# An antibody Fv against antitoxin HigA-1

The surface this Fv covers on antitoxin HigA-1, from Rhodospirillaceae, is built mostly of helices and their adjoining loops. It mixes aromatic and aliphatic side chains with polar and charged ones.

Target sequence: MYKLNREPTHPGVILKEFFLEPNNISVLAFAAEAGLSRKHLSQIVNGHAGITPDTAVRIAAVIGNTAQFWMNGQTAYDLWHAEKRLAEGKPVRRNAFAIKRRDEAA

Starting Fv: VH: EVQLVESGGGLVQPGGSLRLSCAASEFKNDHYLASWVRQAPGKGLEWVSVIFMAPLLDYADSVKGRFTISRDSSKNTLYLQMNSLRAEDTAVYYCARQESPGTFAYWGQGTLVTVSS VL: DIQMTQPPSPLFASVGDRVTITCRASQSVSKVLAWYQQKPGKAPKLLIYKASDLESGVPSRFSGSGSETEFTLTISSLQPDDFATYYCQQSFSMMYTFGQGTKVEIK

Predicted structure:
Amino acid sequence: MYKLNREPTHPGVILKEFFLEPNNISVLAFAAEAGLSRKHLSQIVNGHAGITPDTAVRIAAVIGNTAQFWMNGQTAYDLWHAEKRLAEGKPVRRNAFAIKRRDEAA
Amino acid sequence: EVQLVESGGGLVQPGGSLRLSCAASEFKNDHYLASWVRQAPGKGLEWVSVIFMAPLLDYADSVKGRFTISRDSSKNTLYLQMNSLRAEDTAVYYCARQESPGTFAYWGQGTLVTVSS
Amino acid sequence: DIQMTQPPSPLFASVGDRVTITCRASQSVSKVLAWYQQKPGKAPKLLIYKASDLESGVPSRFSGSGSETEFTLTISSLQPDDFATYYCQQSFSMMYTFGQGTKVEIK
């Protein structure tokens, strides 16, 4: 049973809107500092490519925040889209094997 | 005019918990960054945490694992859950909003948190 | 972390003086630097953002300059209302950092 929330903002769009554009930092300049190609970073900030762990570390170093911030954003975005695809496809039976967990004390 | 009002401060023992709230008079949209900034008595300003929306958030190293920032856009309210409080957490806590990234143009009045035996 | 350093406090001045407060960043912050004024018991008040842009409602006697690692706040003719503590703050990184503050006191 899958209930879709609002689509999360792509973390690359966050990078563009809150860090690059307001500070007049070009994609070219940021890519050079982060050791990324201009084309790859352009795809990220336009929401066409995901942020990988390697890319997250590089972005975080240049921005001065944490790689976890960027990975959390990417994970939320990817999970939302994966849940959307599942909801549109064949149903998956919840708890099909009735696996009992340690934290569910009898 | 946008007004930010903090509440929930008080006296608490070390190891205790408090939840701070920051209510806004009006936000036109939810497309902004919000932060908590604290100031120990007689000291300078220290950034504590920032949130766009969960899970797009971050913390200063000094509070990571103990503090949790959240927001409820339906109530225009920002929260800071503070657990495992220490004496060095004693400060006035301000909420601040960044509608223009890189600037804290809107500040609340602050709420005092005192952590003492 | 980007450390922000301001000169030792206090800075003594008289009404009418030109007052200059400097701020140095441990690494380049481009022009992503703000200046705040704080009076006792009050929240900080934004004066300058983007190193040189004056916030609405702030008197024109306040000005900012600089880029990269060195920044200056100038009060062209100090008024009685300007005796306060002034903080610089970088927001180039999301781990925002403030200078320790420079208190402007009456000579």
């Amino acid at each position: 049973m899958y209930k879709l929330n609002r689509e999360p903002t792509h973390p690359g769009v966050i990078l563009k809107e809150f860090f690059l554009e307001p500070n007049n930092i070009s994609v070219l300049a940021f890519a050079a500092e982060a050791g990324l190609s201009r084309k790859h970073l352009s795809q990220i900030v336009n929401g066409h490519a995901g942020i990988t762990p390697d890319t997250a570390v590089r972005i975080a170093a240049v921005i001065g925040n944490t790689a976890q911030f960027w990975m959390n954003g990417q994970t939320a975005y990817d999970l939302w889209h994966a849940e959307k695809r599942l909801a549109e496809g064949k149903p998956v039976r919840r708890n099909a094997f009735a696996i009992k967990r340690r934290d569910e004390a009898a | 005019e946008v007004q930010l009002v903090e509440s929930g401060g008080g006296l608490v023992q070390p190891g205790g918990s408090l939840r701070l709230s920051c209510a806004a008079s009006e936000f036109k949209n939810d497309h902004y960054l919000a932060s908590w900034v604290r100031q120990a008595p007689g000291k300078g300003l220290e950034w504590v945490s920032v949130i766009f929306m969960a899970p797009l958030l971050d913390y200063a190293d000094s509070v990571k694992g103990r503090f949790t920032i959240s927001r409820d856009s339906s109530k225009n309210t920002l929260y800071l859950q503070m657990n495992s409080l220490r004496a060095e957490d004693t400060a006035v806590y301000y909420c601040a909003r960044q509608e223009s990234p890189g600037t804290f143009a809107y500040w609340g009045q602050g709420t005092l948190v005192t952590v003492s035996s | 972390d980007i450390q922000m350093t301001q000169p030792p406090s206090p800075l003594f001045a008289s009404v009418g003086d030109r007052v200059t407060i400097t701020c140095r960043a441990s690494q380049s912050v481009s022009k992503v630097l703000a200046w705040y004024q704080q009076k006792p018991g009050k929240a900080p008040k934004l004066l300058i953002y983007k190193a040189s842009d004056l916030e609405s409602g702030v008197p024109s006697r306040f000005s900012g300059s600089g880029s990269e690692t060195e920044f200056t706040l100038t009060i062209s003719s100090l008024q009685p209302d300007d005796f306060a503590t002034y903080y610089c703050q970088q927001s180039f990184s999301m781990m925002y950092t403030f200078g320790q503050g420079t208190k402007v006191e009456i000579k």

Every structure and outcome here is computed from models of the interface, not measured. Binder residues are marked HC (heavy chain) or LC (light chain), and unmarked residues belong to the target. Numbering runs sequentially along each chain, without an antibody scheme. Each candidate is made from the template, meaning the best design so far. At first that is the starting Fv, which cannot be placed on the target with confidence.

## The heavy-chain loops and CDR-L3

The first candidate carries HC F52I/L56V in CDR-H2, and predicted affinity decreases. Both swaps install smaller, β-branched side chains. Less hydrophobic reach is a possible cause, but neither design has a reliable pose to check that against.

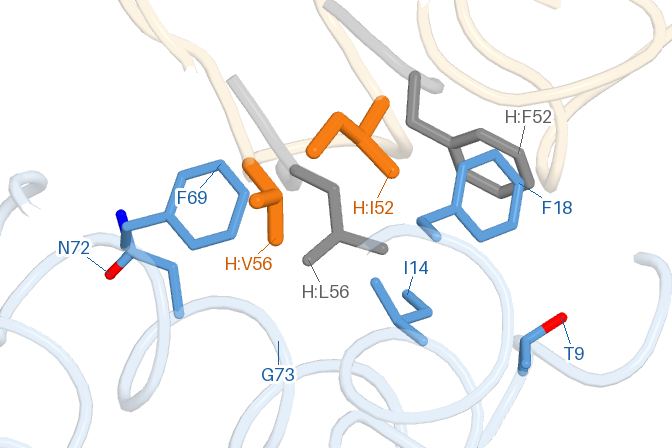
HC F52I/L56V near target I14, F18 and F69, with old side chains gray, new ones orange and target residues blue. Only one of the repeated predictions is pictured each time, with dashes for its possible hydrogen bonds; some don't hold up in repeat predictions, and the text doesn't count them.

HC L33D in CDR-H1, together with LC S93I in CDR-L3, is predicted to be deleterious. One swap puts a charge in place of a hydrophobic group, and the other trades a hydroxyl for branched hydrocarbon. The pose remains uncertain, so contacts offer no explanation, and the starting Fv stays the template.

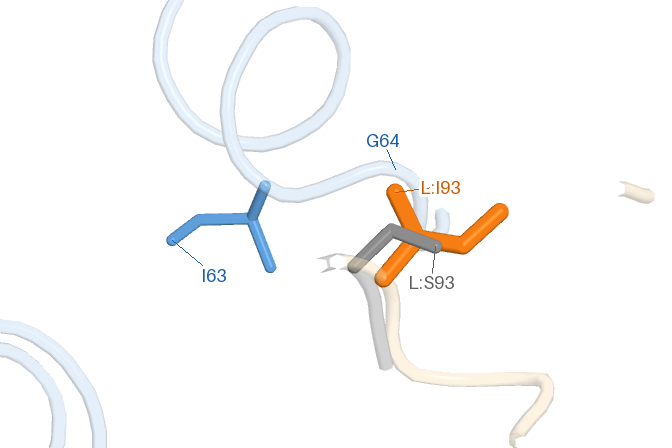
LC S93I beside target I63 and G64.

With HC P101A in CDR-H3, predicted affinity increases. The Fv now takes a defined position, although the alanine only grazes P22. The benefit may lie in the backbone, since removing proline frees the loop and restores an amide NH. This candidate becomes the template.

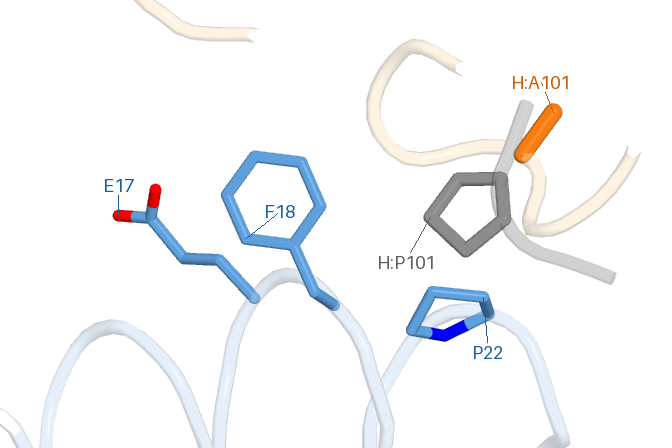
HC P101A with target E17, F18 and P22.

## CDR-H2 and CDR-L1

HC P55Y/L56Y, in CDR-H2, is expected to be a much weaker binder. In the template, HC P55 rests against N72 and A76, and HC L56 against F69 and G73. With the tyrosines, the defined pose disappears. Two large rings are probably too much so close to this helix, though neither can be blamed separately, and both are dropped.

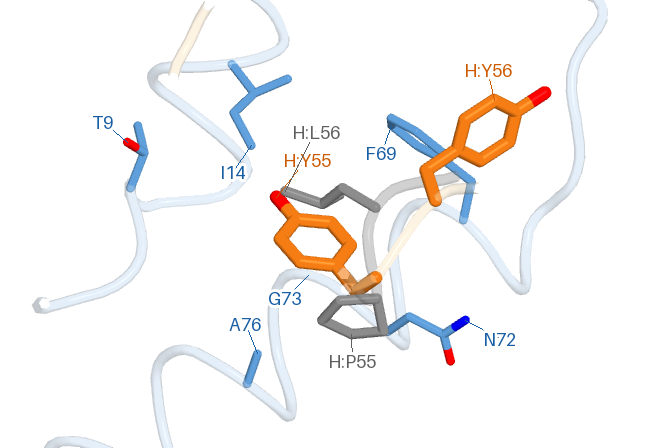
HC P55Y/L56Y alongside target F69, N72, G73 and A76.

Pairing HC L56M with LC S30Y in CDR-L1 is predicted to be beneficial. The methionine keeps leucine's contacts with F69 and G73 and also reaches I14 and W70, as a flexible, unbranched chain might in a hydrophobic recess. LC Y30 hydrogen-bonds to E33, where serine had no lasting partner. Elsewhere, HC M53 settles against P8 and LC F92 against V62. The credit cannot be divided, and both swaps enter the template.

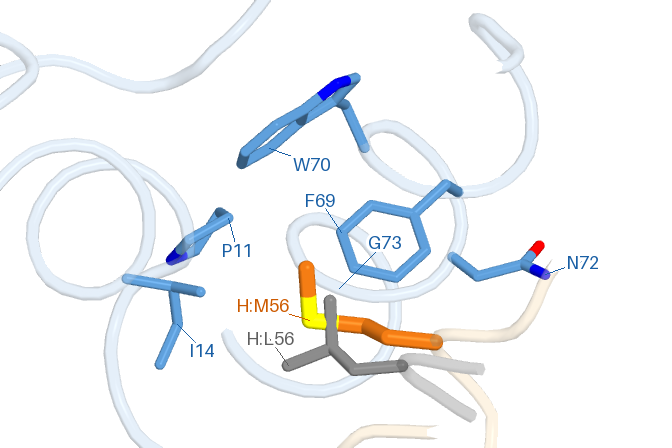
HC L56M among target P11, I14, F69, W70 and G73.

## CDR-H1 and the other loops around the site

For HC H31K in CDR-H1 with LC Y30R, predicted affinity decreases. HC H31 hydrogen-bonds to E17 and lies against F18, whereas lysine forms a salt bridge with E17 but gives up the packing. LC R30 loses the bond to E33 and finds no replacement. Positive charge near a glutamate seems a poor substitute for what the rings provided, and the template stands.

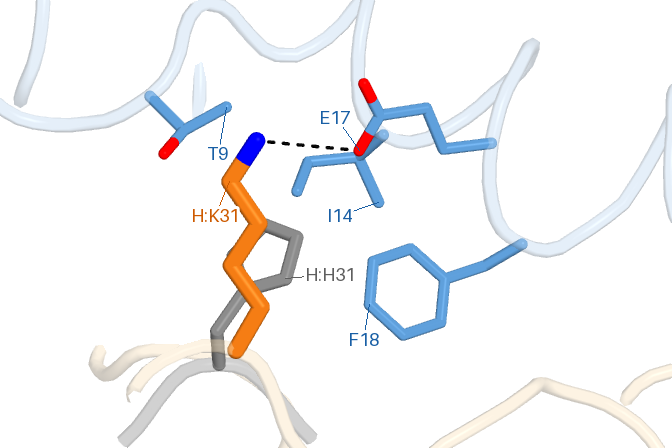
HC H31K facing target E17 and F18.

HC P55N in CDR-H2 is predicted to be neutral. Its backbone hydrogen bond to N72 survives, while proline's packing on that residue gives way to a hydrogen bond with the N72 backbone. The exchange looks roughly even, and the template keeps proline.

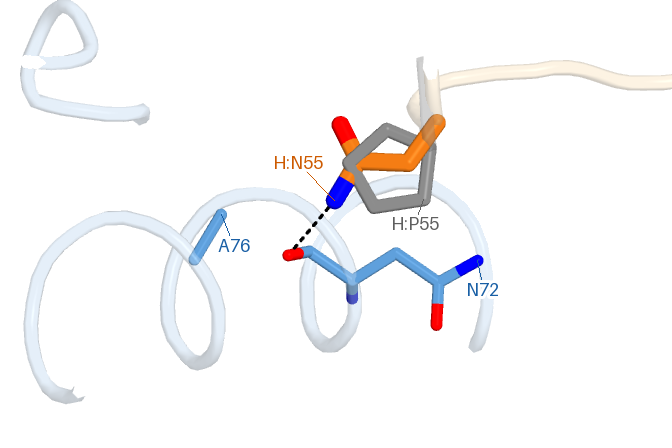
HC P55N next to target N72 and A76.

In the same loop, HC M53D leaves predicted affinity about the same. Methionine's contact with P8 is replaced by a salt bridge to R6 and a backbone hydrogen bond to Y2. HC S100 gains packing on P22, and HC A101 gains a main-chain bond with F18 and contact with F19, but LC F92 leaves V62. The lost packing and the cost of desolvating aspartate may cancel the gains. The swap is not kept.

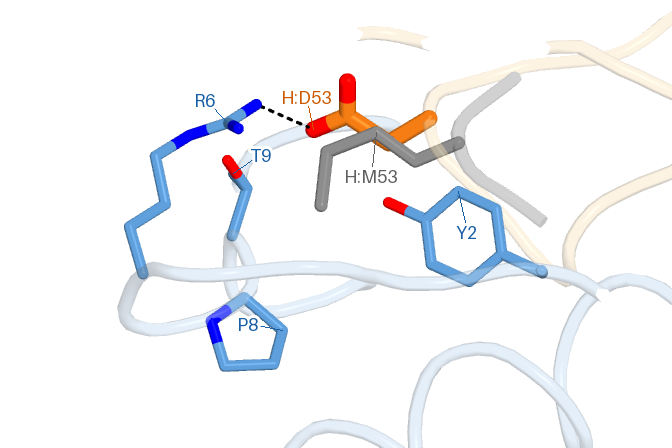
HC M53D with target Y2, R6 and P8.

The HC H31Y candidate is expected to bind about as well as the template. Tyrosine reproduces both the bond to E17 and the packing on F18, and adds contact with T9. A polar ring of either size apparently serves here, and histidine stays.

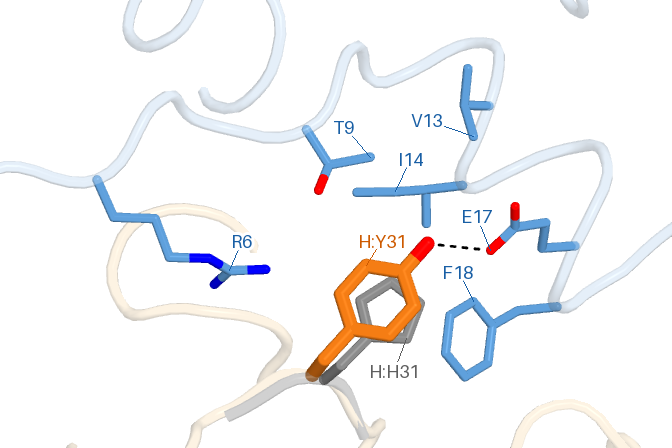
HC H31Y near target T9, E17 and F18.

In CDR-H3, HC Q98R is predicted to be neutral. Glutamine only brushes F18, while arginine hydrogen-bonds to its backbone, and HC S100 also comes to lie against F18. The contact between LC F92 and V62 is lost, perhaps offsetting this, and the template is unchanged.

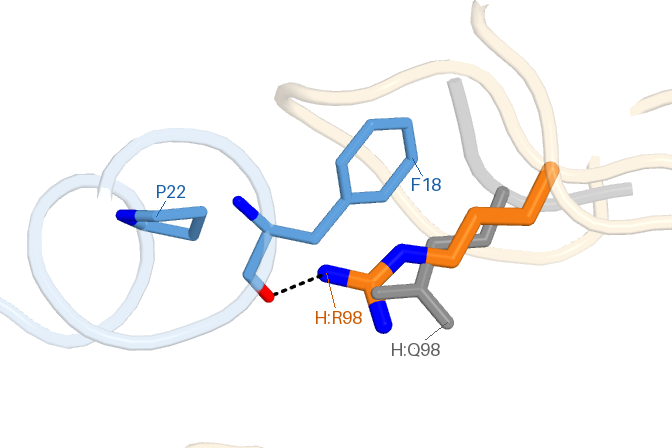
HC Q98R beside target F18 and P22.

HC H31K/D58N, spanning CDR-H1 and CDR-H2, is expected to be a weaker binder. This time the lysine misses E17 and merely skims T9 and F18. HC D58 sits against T66 and hydrogen-bonds to both its backbone and side chain, whereas asparagine only leans on N65. LC F92 also loses V62. A carboxylate plausibly suits the donors at T66 better than an amide, but either swap could cause the decline, and neither is retained.

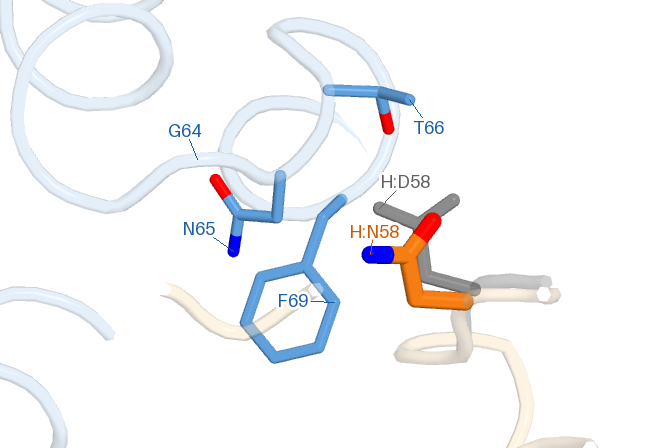
HC D58N with target G64, N65, T66 and F69.

## CDR-H2 and CDR-H3 along the target's N-terminal region

With HC F52Y in CDR-H2, predicted affinity increases. The ring stays against I14 and F18, and the residue now touches T9 and hydrogen-bonds to it. HC M53 loses its contact with P8. The likely gain is a hydroxyl that finds a partner while the aromatic packing is preserved. This swap joins the template.

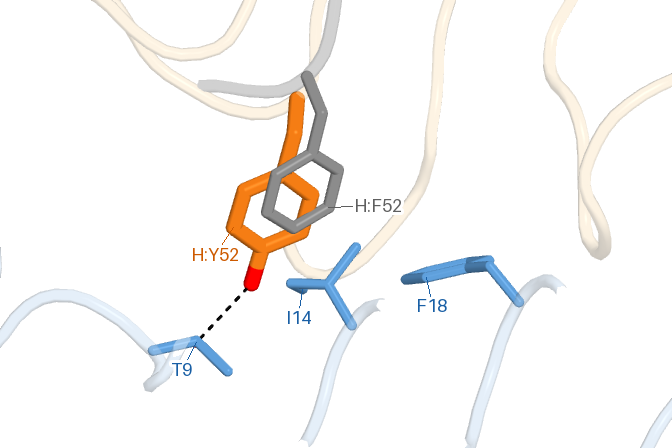
HC F52Y among target T9, I14 and F18.

HC M53D/S100K, in CDR-H2 and CDR-H3, is predicted to be deleterious. HC M53 only grazes R6 in this template, and aspartate here makes no persistent contact, so the earlier salt bridge does not recur. HC K100 loses serine's packing on P22, and LC S93 loses its hydrogen bond to the G64 backbone. Suspicion falls on the lysine, since HC M53D alone is predicted to be neutral, but that result comes from a different template. Both swaps are set aside.

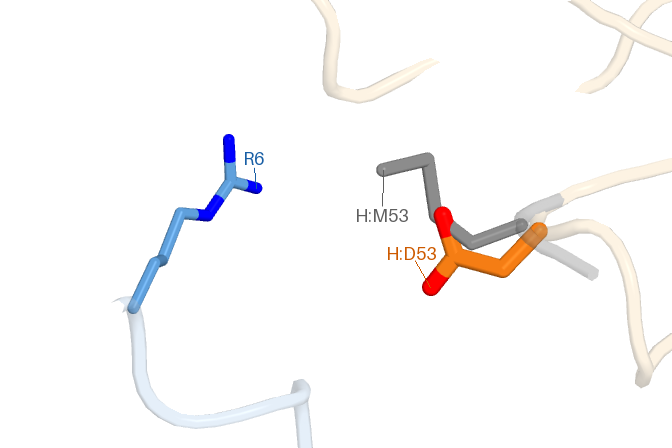
HC M53D and target R6.

## CDR-L3 around V62 to F69

The LC F92L candidate is expected to be a weaker binder. Phenylalanine lies against V62, while leucine makes only glancing contact with I25 and I63. HC M53 gains packing on R6, which apparently does not make up for the missing ring. Phenylalanine stays.

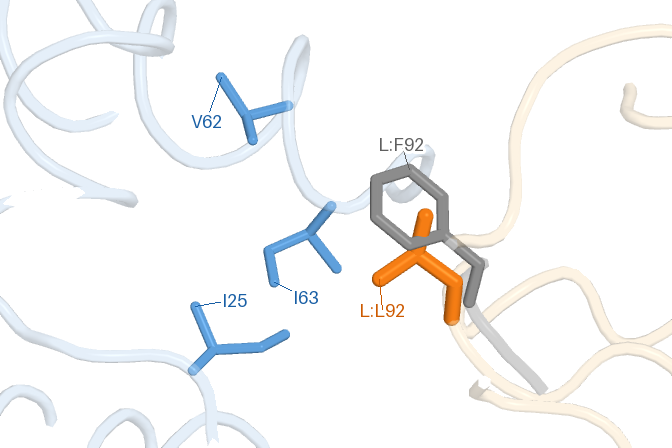
LC F92L near target I25, V62 and I63.

With LC M94L, predicted affinity decreases. Both side chains touch N65 and F69, but leucine exchanges I63 for F19, and HC D58 gains contact with F69. The contacts do not clearly explain the result, though a branched chain may fit less easily. The template keeps methionine.

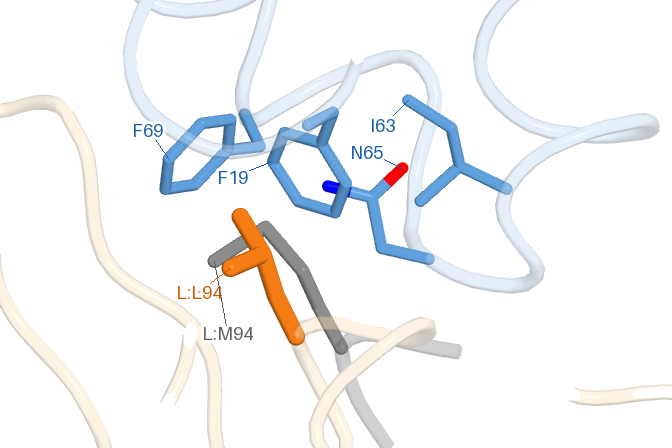
LC M94L among target F19, I63, N65 and F69.

## The whole interface

The best design carries HC F52Y/L56M/P101A and LC S30Y. It is expected to be a far stronger binder than the starting Fv, and its interface is modelled with moderate confidence.

Final Fv: VH: EVQLVESGGGLVQPGGSLRLSCAASEFKNDHYLASWVRQAPGKGLEWVSVIYMAPMLDYADSVKGRFTISRDSSKNTLYLQMNSLRAEDTAVYYCARQESAGTFAYWGQGTLVTVSS VL: DIQMTQPPSPLFASVGDRVTITCRASQSVYKVLAWYQQKPGKAPKLLIYKASDLESGVPSRFSGSGSETEFTLTISSLQPDDFATYYCQQSFSMMYTFGQGTKVEIK

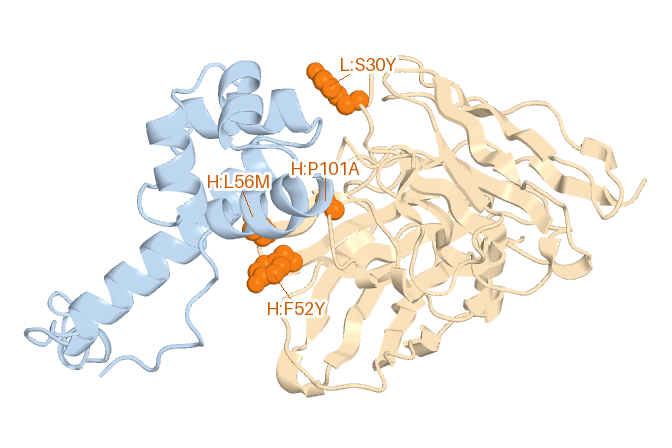
The final complex, with the target pale blue, the binder pale orange and side chains that differ from the start as orange spheres.

The predictions favor covering the target's hydrophobic patch around I14, F18 and F69, with hydrogen bonds along its rim. Tyrosine at HC 52 does both, packing on I14 and F18 while bonding to T9. HC L33 also covers F18, as does a polar ring at HC 31, histidine or tyrosine, that reaches E17. Alanine is preferred to proline at HC 101, whose backbone bonds to that of F18. Flexible methionines flank F69, with HC M56 extending to P11, I14 and W70, and LC M94 to I63.

Around this core, the favored design pairs acidic HC D58 with T66 and HC D30 with R6. It sets aromatic LC F92 on V62, and small serines at LC 93 and HC 100 against G64 and P22. HC 53, 55 and 98 each tolerate the single swap tried. LC Y30 is carried along, but its bond to E33 is absent from the final model, so its value is uncertain.

The predictions argue against leucine at LC 92 or 94, and most strongly against paired tyrosines at HC 55 and 56. On the less direct evidence of other combined swaps, they also discourage shrinking HC 52 and 56, putting lysine at HC 31 or 100, and placing a charge at HC 33.